# Shaping a nanobody around a histidine phosphatase strand

A phenylalanine flanked by leucine, valine and glutamate marks this site on a histidine phosphatase family protein from a Gammaproteobacteria bacterium. The binder is a nanobody, and both chains are numbered sequentially, without antibody conventions. Every structure, gain, loss and tie here is a computed estimate, not a measurement.

Target: MPTPRCTILFAYRRGAHTSGLRTAQSILRPHPRRPRRGRSAVRRITLVRHGHAAAHAEGGDFQRPLDGRGRREVAQTATAIRDRIGAPSLMLASSAVRTTQTATILRDRLSTPDTTLPLVFERSLYHADWSHLLEVLQASDDATPHLLLVGHNPGISELALRWSRHFPEYADFQGFGTAGWCSATFAAAATAAATADLSGLSVPIEAFFSPAPL

Starting nanobody: QVQLVESGGGLVQAGDSLRLSCAASGRTSSIVAVAWFRQAPGKEREFVAAILLYGGRTYYADSVRGRFTISKDNAKNTVNLRMNSLKSEDTAIYYCAATTVLFVEGIPPPEEYQYWGQGTQVTVSS

Folding the sequences together gives this model.
Amino acid sequence: MPTPRCTILFAYRRGAHTSGLRTAQSILRPHPRRPRRGRSAVRRITLVRHGHAAAHAEGGDFQRPLDGRGRREVAQTATAIRDRIGAPSLMLASSAVRTTQTATILRDRLSTPDTTLPLVFERSLYHADWSHLLEVLQASDDATPHLLLVGHNPGISELALRWSRHFPEYADFQGFGTAGWCSATFAAAATAAATADLSGLSVPIEAFFSPAPL
Amino acid sequence: QVQLVESGGGLVQAGDSLRLSCAASGRTSSIVAVAWFRQAPGKEREFVAAILLYGGRTYYADSVRGRFTISKDNAKNTVNLRMNSLKSEDTAIYYCAATTVLFVEGIPPPEEYQYWGQGTQVTVSS
């Protein structure tokens, strides 16, 4: 296991965002295919609430770690994600201790011997509201086919509820318990000029919502 | 599983420009960030610049801000450091480093980077 030797990173200014490029493919041979020009790419977003955490920690709420139940919950959620969805291509998480530990367990269990999942921790995701979560998700490159984000209630549940309301079969979903998760697919935005417009990630093509580990 | 190779170092005059490149090979899809560090004789290795491959955000040490630019070239799978207005105090071995995990809070020490190149010498004479 790569030891998460957590180091405080100083970020003094956001750089400009860049989009990835897609490669062309041969029509005559079985090769990976890219979406056609002028049609939105499909991308997947998986949201995970951190596992159950100790009620208190020296240093306050930010420092509260997962407890034994939380570690078991997150392991169950990792298995469910792998079995139902597959591994993400990029992981984002709040930098609080409980979300760091949740993301580390997920990364360890979803990585393969051939691929270690890339993981970024951002302080701005600590108790982020749903609209900030959307901004971060929308700033991610559309060349990231499956992004997994580990966050906190109420914001992460509020975001999931804005997606689930489009699916009558999830009318009973009321947000996440600890280690609850969802996964949804979206069409990528049609133009780059729509980056402040959250509509591209507001209505999923399909989705699965679980208020608890499976 | 990731190999990094720096190039572009050399001897230049104060005020000149120089471009360093870091070529990555192997399982590069797991990398979230690439940074340049430098080490002058008798000094600790110090941070120069970094680029977060998710979203393209860049970070600079105060000593190089405004003079150096880090960028990625997706066609060549390289991360470049353009160094303008070079000074004698920029003389150092420059190292490319990469990691698969990054905390975006402060400047990480070199120990948090998993992969390192062998370094390229930059010497700035008056």

The nanobody's CDR3 pairs backbone to backbone with target L119 and F121, with CDR1 and CDR2 alongside. Each trial mutates the reference, the best design so far.

## Trial 1: S30->T and F103->D

Binder S30 in CDR1 rests on target T116, and F103 in CDR3 on target S95, T100 and F121. What do threonine and aspartate do here?

Result: Predicted affinity falls sharply, and the start remains the reference. T30 only grazes its loop, D103 retains just target F121, and binder E105 loses its hydrogen bond to target S95. Lost aromatic packing may contribute, but neither mutation is isolated.

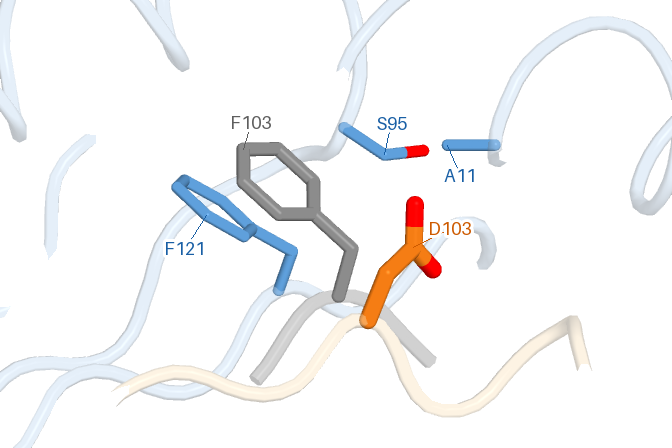
F103->D near target A11, S95 and F121, with the old binder overlaid on the new pose (old side chain gray, new orange, target blue). Each close-up shows one of several predicted models, with close polar atoms joined by dashes; a bond that most other predictions lack is treated as absent in the text.

## Trial 2: Y59->W

Binder Y59 in CDR2 has no lasting contact with the target. Does a larger ring matter?

Result: A predicted gain makes this the reference. W59 has no lasting contact either, and the pose shifts, parting binder V32 from target L119 and binder E105 from target S95. The contacts do not explain the gain.

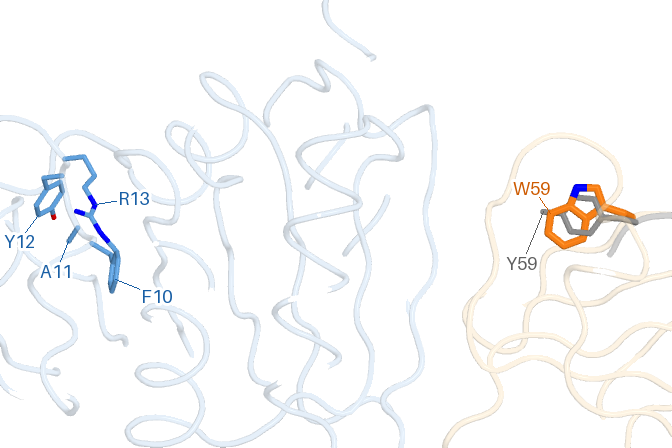
Y59->W near target F10, A11, Y12 and R13.

## Trial 3: V101->L and L102->F

In CDR3, V101 lies against target L119 and F121, while L102 forms backbone hydrogen bonds with both. How do bulkier hydrophobic residues fare?

Result: Predicted affinity is about level, so neither is kept. L101 trades target L119 for R107, and F102 preserves the pairing. Because those bonds use the main chain, the side chain probably has some freedom.

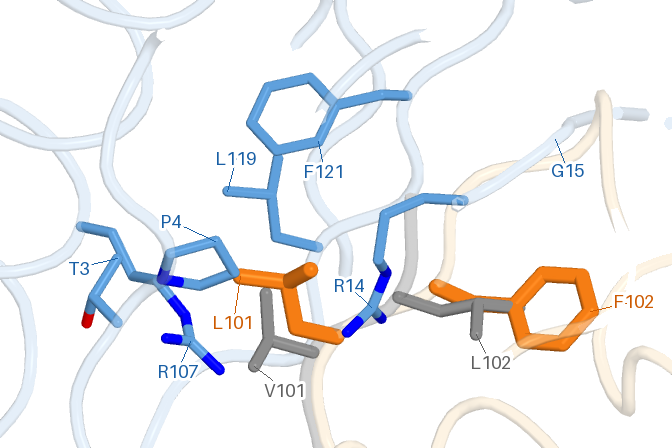
V101->L and L102->F near target R107, L119 and F121, with the old binder overlaid on the new pose.

## Trial 4: V32->G and Y54->R

Binder V32 in CDR1 covers target P118 and V120. Y54 in CDR2 contacts target L90, L92, V120 and S140 and hydrogen-bonds to E122. What follows from glycine and arginine?

Result: The modelled interface deteriorates severely, and both are discarded. No reliable pose emerges. Removing valine's side chain and putting a charge beside leucines could each spoil the hydrophobic fit.

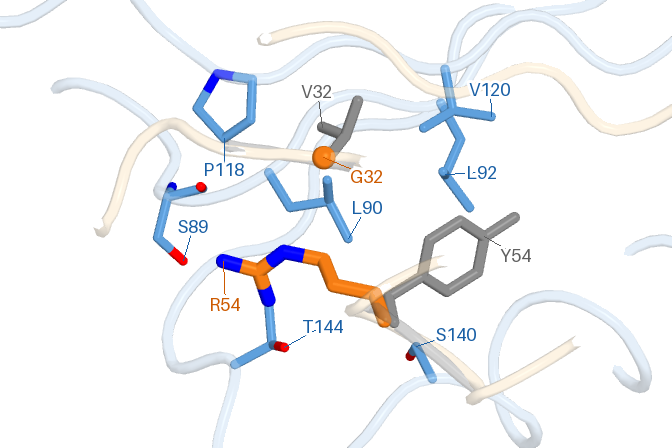
V32->G and Y54->R near target L90, L92, P118 and V120, with the variant overlaid on the earlier pose.

## Trial 5: Y54->H

Can histidine take over from binder Y54, which spans that same leucine patch and bonds to target E122?

Result: The score is essentially unchanged, and tyrosine stays. H54 retains target L90 and S140 while giving up L92, V120 and the E122 bond. A smaller, more polar ring apparently covers enough of the patch.

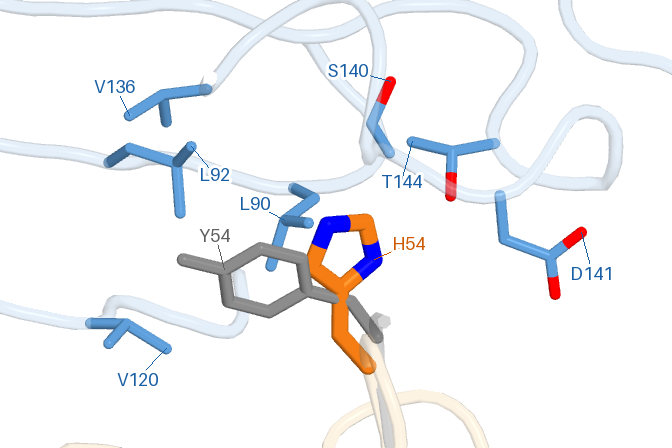
Y54->H near target L90, L92, V120 and S140.

## Trial 6: R57->S

Binder R57 in CDR2 forms a salt bridge with target E122. What does a short, neutral residue change?

Result: The mutation is expected to hurt, so arginine remains. In the shifted pose, S57 merely brushes target R22. Losing the positive partner for E122 is the likely cost.

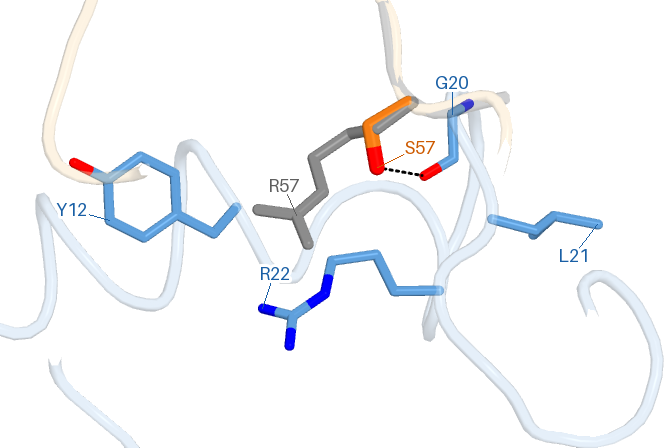
R57->S near target Y12, G20, L21 and R22, with the old binder overlaid on the new pose.

## Trial 7: L102->I and V104->T

Binder L102 pairs with the backbone of target L119 and F121, and V104 pairs with F121 while leaning on E122. How do isoleucine and threonine compare?

Result: Predicted affinity rises, and both enter the reference. The pairing persists, I102 now packs against target V120, and T104 adds hydrogen bonds to target E122 and the F121 backbone. Both residues are beta-branched, which suits strands, and threonine offers a hydroxyl within valine's shape. Either may account for the gain.

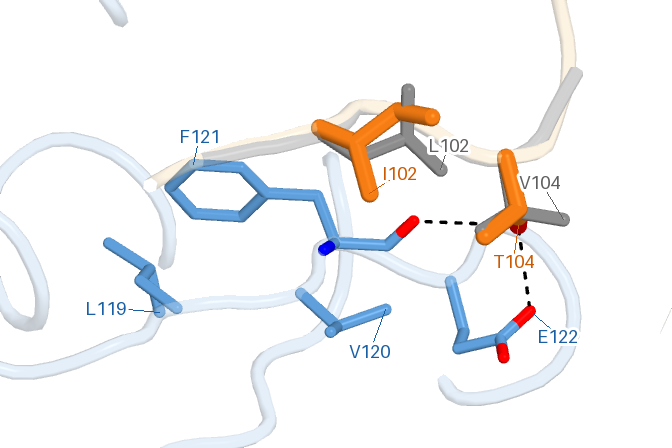
L102->I and V104->T beside target L119, V120, F121 and E122.

## Trial 8: S29->R, S30->Q, Y54->T and E112->M

In CDR1, S29 skims target P118 and S30 bonds to the target T116 backbone. Binder Y54 covers target L90, L92 and S140 and bonds to the V136 backbone, while E112 in CDR3 grazes target T7. What if all four change?

Result: A large predicted loss leaves the reference in place. R29 and T54 hold no steady contacts, Q30 touches target T116 without the bond, and M112 meets target T100 and F121. Uncovering the leucine patch is a plausible cause, though the effects are mixed together.

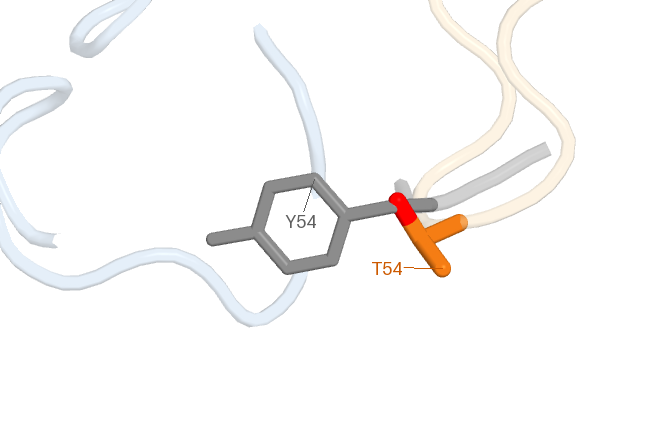
Y54->T, with the old binder overlaid on the new pose and no target residue near enough to draw.

## Trial 9: R27->H

Binder R27 in CDR1 engages target D114 through packing, a salt bridge and a bond to its backbone. How does histidine behave there?

Result: Predicted affinity holds roughly steady, and R27 is retained. H27 hardly reaches D114, suggesting that this charge pair contributes little, as is common where water competes for the charges.

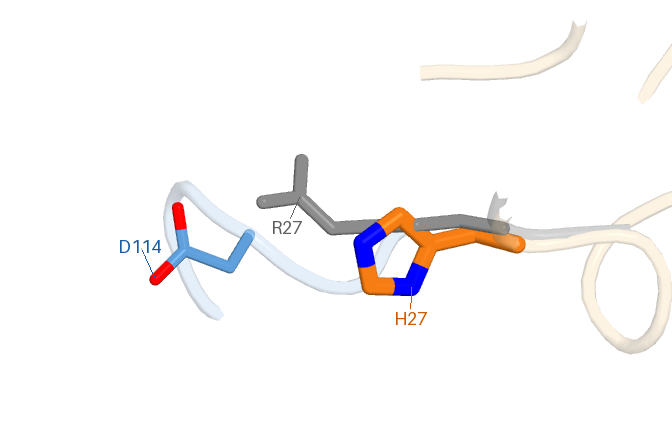
R27->H beside target D114.

## Trial 10: I102->M

Binder I102 joins the strand pairing and touches target V120. What does flexible, unbranched methionine do?

Result: The two are about tied by the score, so isoleucine stays. M102 keeps the backbone bonds without the V120 contact. That hints, without proving it, that T104 mattered more in trial 7.

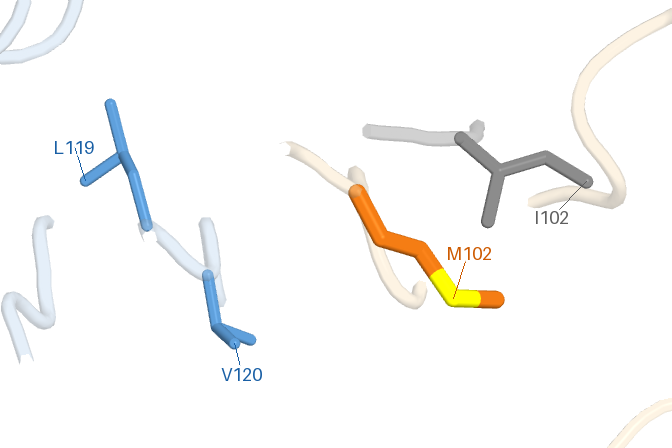
I102->M beside target L119 and V120.

## Trial 11: E105->W

Binder E105 in CDR3 lies along target R123 and forms a salt bridge with it. What happens with tryptophan?

Result: The variant is inferior by the score and is dropped. W105 packs against target S95 and R123 but cannot form the bridge. A bulky neutral ring seems to suit this basic spot less than an acid does.

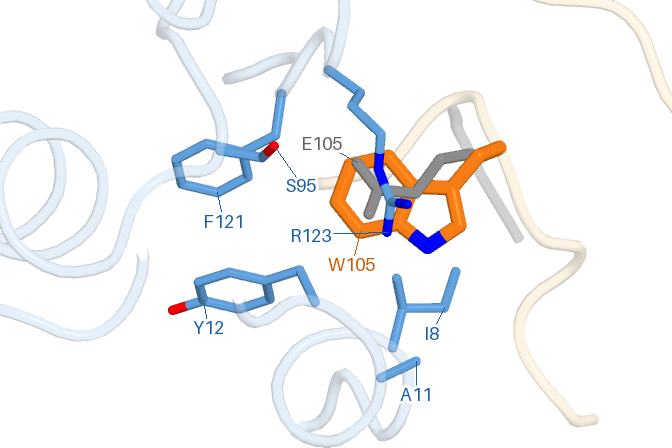
E105->W near target S95, F121 and R123.

## Trial 12: E105->D

And if binder E105, the partner of target R123, becomes a shorter acid?

Result: No clear change is predicted, and glutamate remains. D105 still touches R123, although the salt bridge disappears. The bridge itself thus looks dispensable, and tryptophan's cost may come from its bulk or its lack of negative charge.

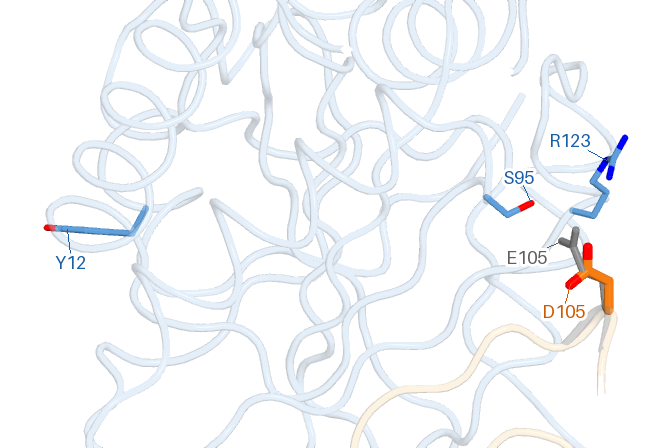
E105->D near target Y12, S95 and R123.

## Trial 13: R27->K

Binder R27 is both hydrogen-bonded and charge-paired to target D114. How does lysine, also positive, compare?

Result: The predicted effect is neutral, leaving the reference as it is. K27 rests against D114 with neither bond. As with histidine, the exact interaction appears unimportant.

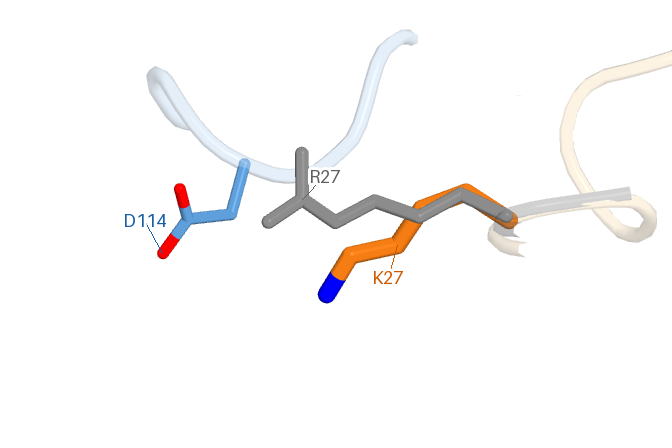
R27->K beside target D114.

## Trial 14: S29->M, V32->M, Y54->S and T104->N

Binder S29 brushes target P118, V32 covers P118 and V120, Y54 sits on the leucine patch, and T104 bonds to F121 and E122. What comes of replacing them together?

Result: Predicted affinity falls steeply, and nothing is carried forward. The model finds no dependable pose. Packing and hydrogen-bonding residues change across all three loops, so the cause cannot be pinned on one.

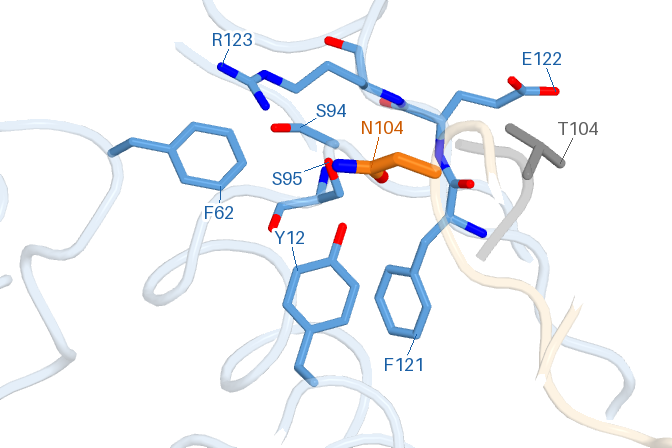
T104->N near target F121, E122 and R123, with the variant overlaid on the earlier pose.

## Trial 15: S30->T, G55->N, F103->D and P108->S

Binder S30 bonds to the target T116 backbone, and F103 touches target I8, S95 and F121. G55 in CDR2 and P108 in CDR3 have no regular contacts. How does this combination fare?

Result: The modelled interface improves, and all four join the reference. T30 only grazes its loop, N55 skims target E122 and A139, D103 keeps just F121, and S108 stays clear. The pose shifts, and binder Y54 gains a backbone hydrogen bond with target D141, which may help. S30->T and F103->D lost heavily in trial 1, so their effect seems to depend on the accompanying sequence.

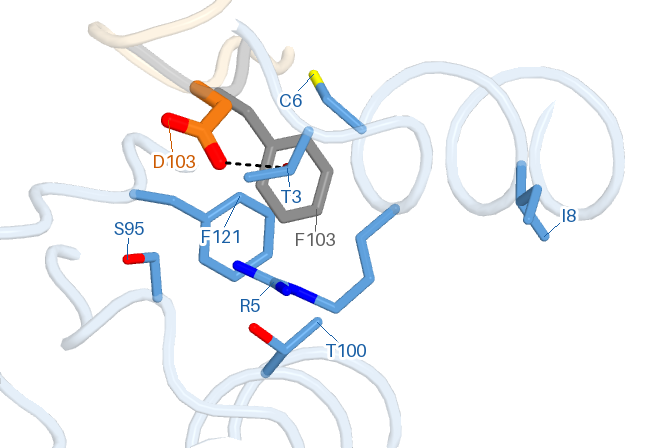
F103->D near target I8, S95, T100 and F121.

## Trial 16: T30->S and Y113->M

Binder T30 lightly touches target T115, T116 and P118, while Y113 in CDR3 has no persistent contact. Do serine and methionine make a difference?

Result: Predicted affinity barely moves, and the reference stands. S30 still brushes target T116 and P118, and M113 remains unengaged, consistent with both positions being peripheral.

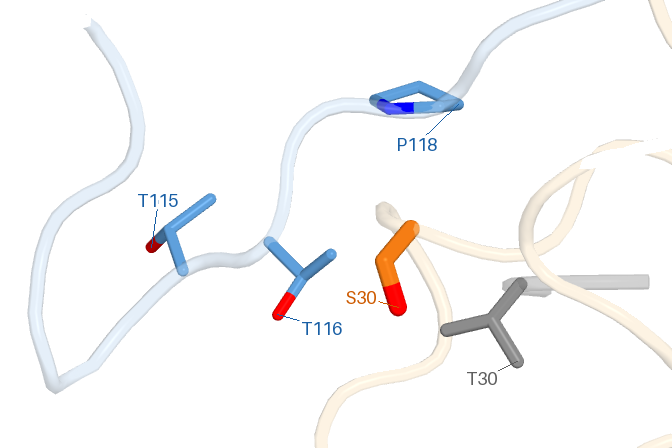
T30->S near target T115, T116 and P118.

## What does this target want from a binder?

The best design comes from trial 15 and carries S30->T, G55->N, Y59->W, L102->I, F103->D, V104->T and P108->S. It is far superior to the start by the score, with a confidently modelled interface.

Final nanobody: QVQLVESGGGLVQAGDSLRLSCAASGRTSTIVAVAWFRQAPGKEREFVAAILLYNGRTWYADSVRGRFTISKDNAKNTVNLRMNSLKSEDTAIYYCAATTVIDTEGISPPEEYQYWGQGTQVTVSS

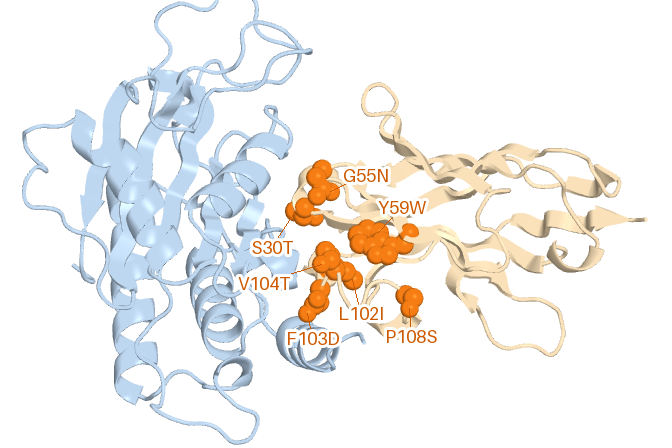
The whole final complex, with the target pale blue, the binder pale orange and side chains changed from the start as orange spheres.

The predictions favor a CDR3 that pairs with target L119 and F121 through the backbone of binder positions 100, 102 and 104. Binder T100 also bonds to target R107, positions 101 and 102 accept several hydrophobic residues, and threonine at 104 supplies a hydroxyl toward target E122. Position 105 prefers an acid beside target R123.

Around this strand, they favor valine at binder position 32 over target P118 and V120, and a ring, tyrosine or histidine, at 54 by target L90 and S140. Tryptophan at 59 is favored for reasons the contacts do not reveal, while 27 tolerates lysine or histidine.

The predictions argue against serine at binder position 57 and tryptophan at 105. Every variant without a ring at 54, or without valine at 32, fares far worse, though always alongside other mutations. Aspartate at 103 appears in both a large predicted loss and a gain, so it needs judging within the whole design.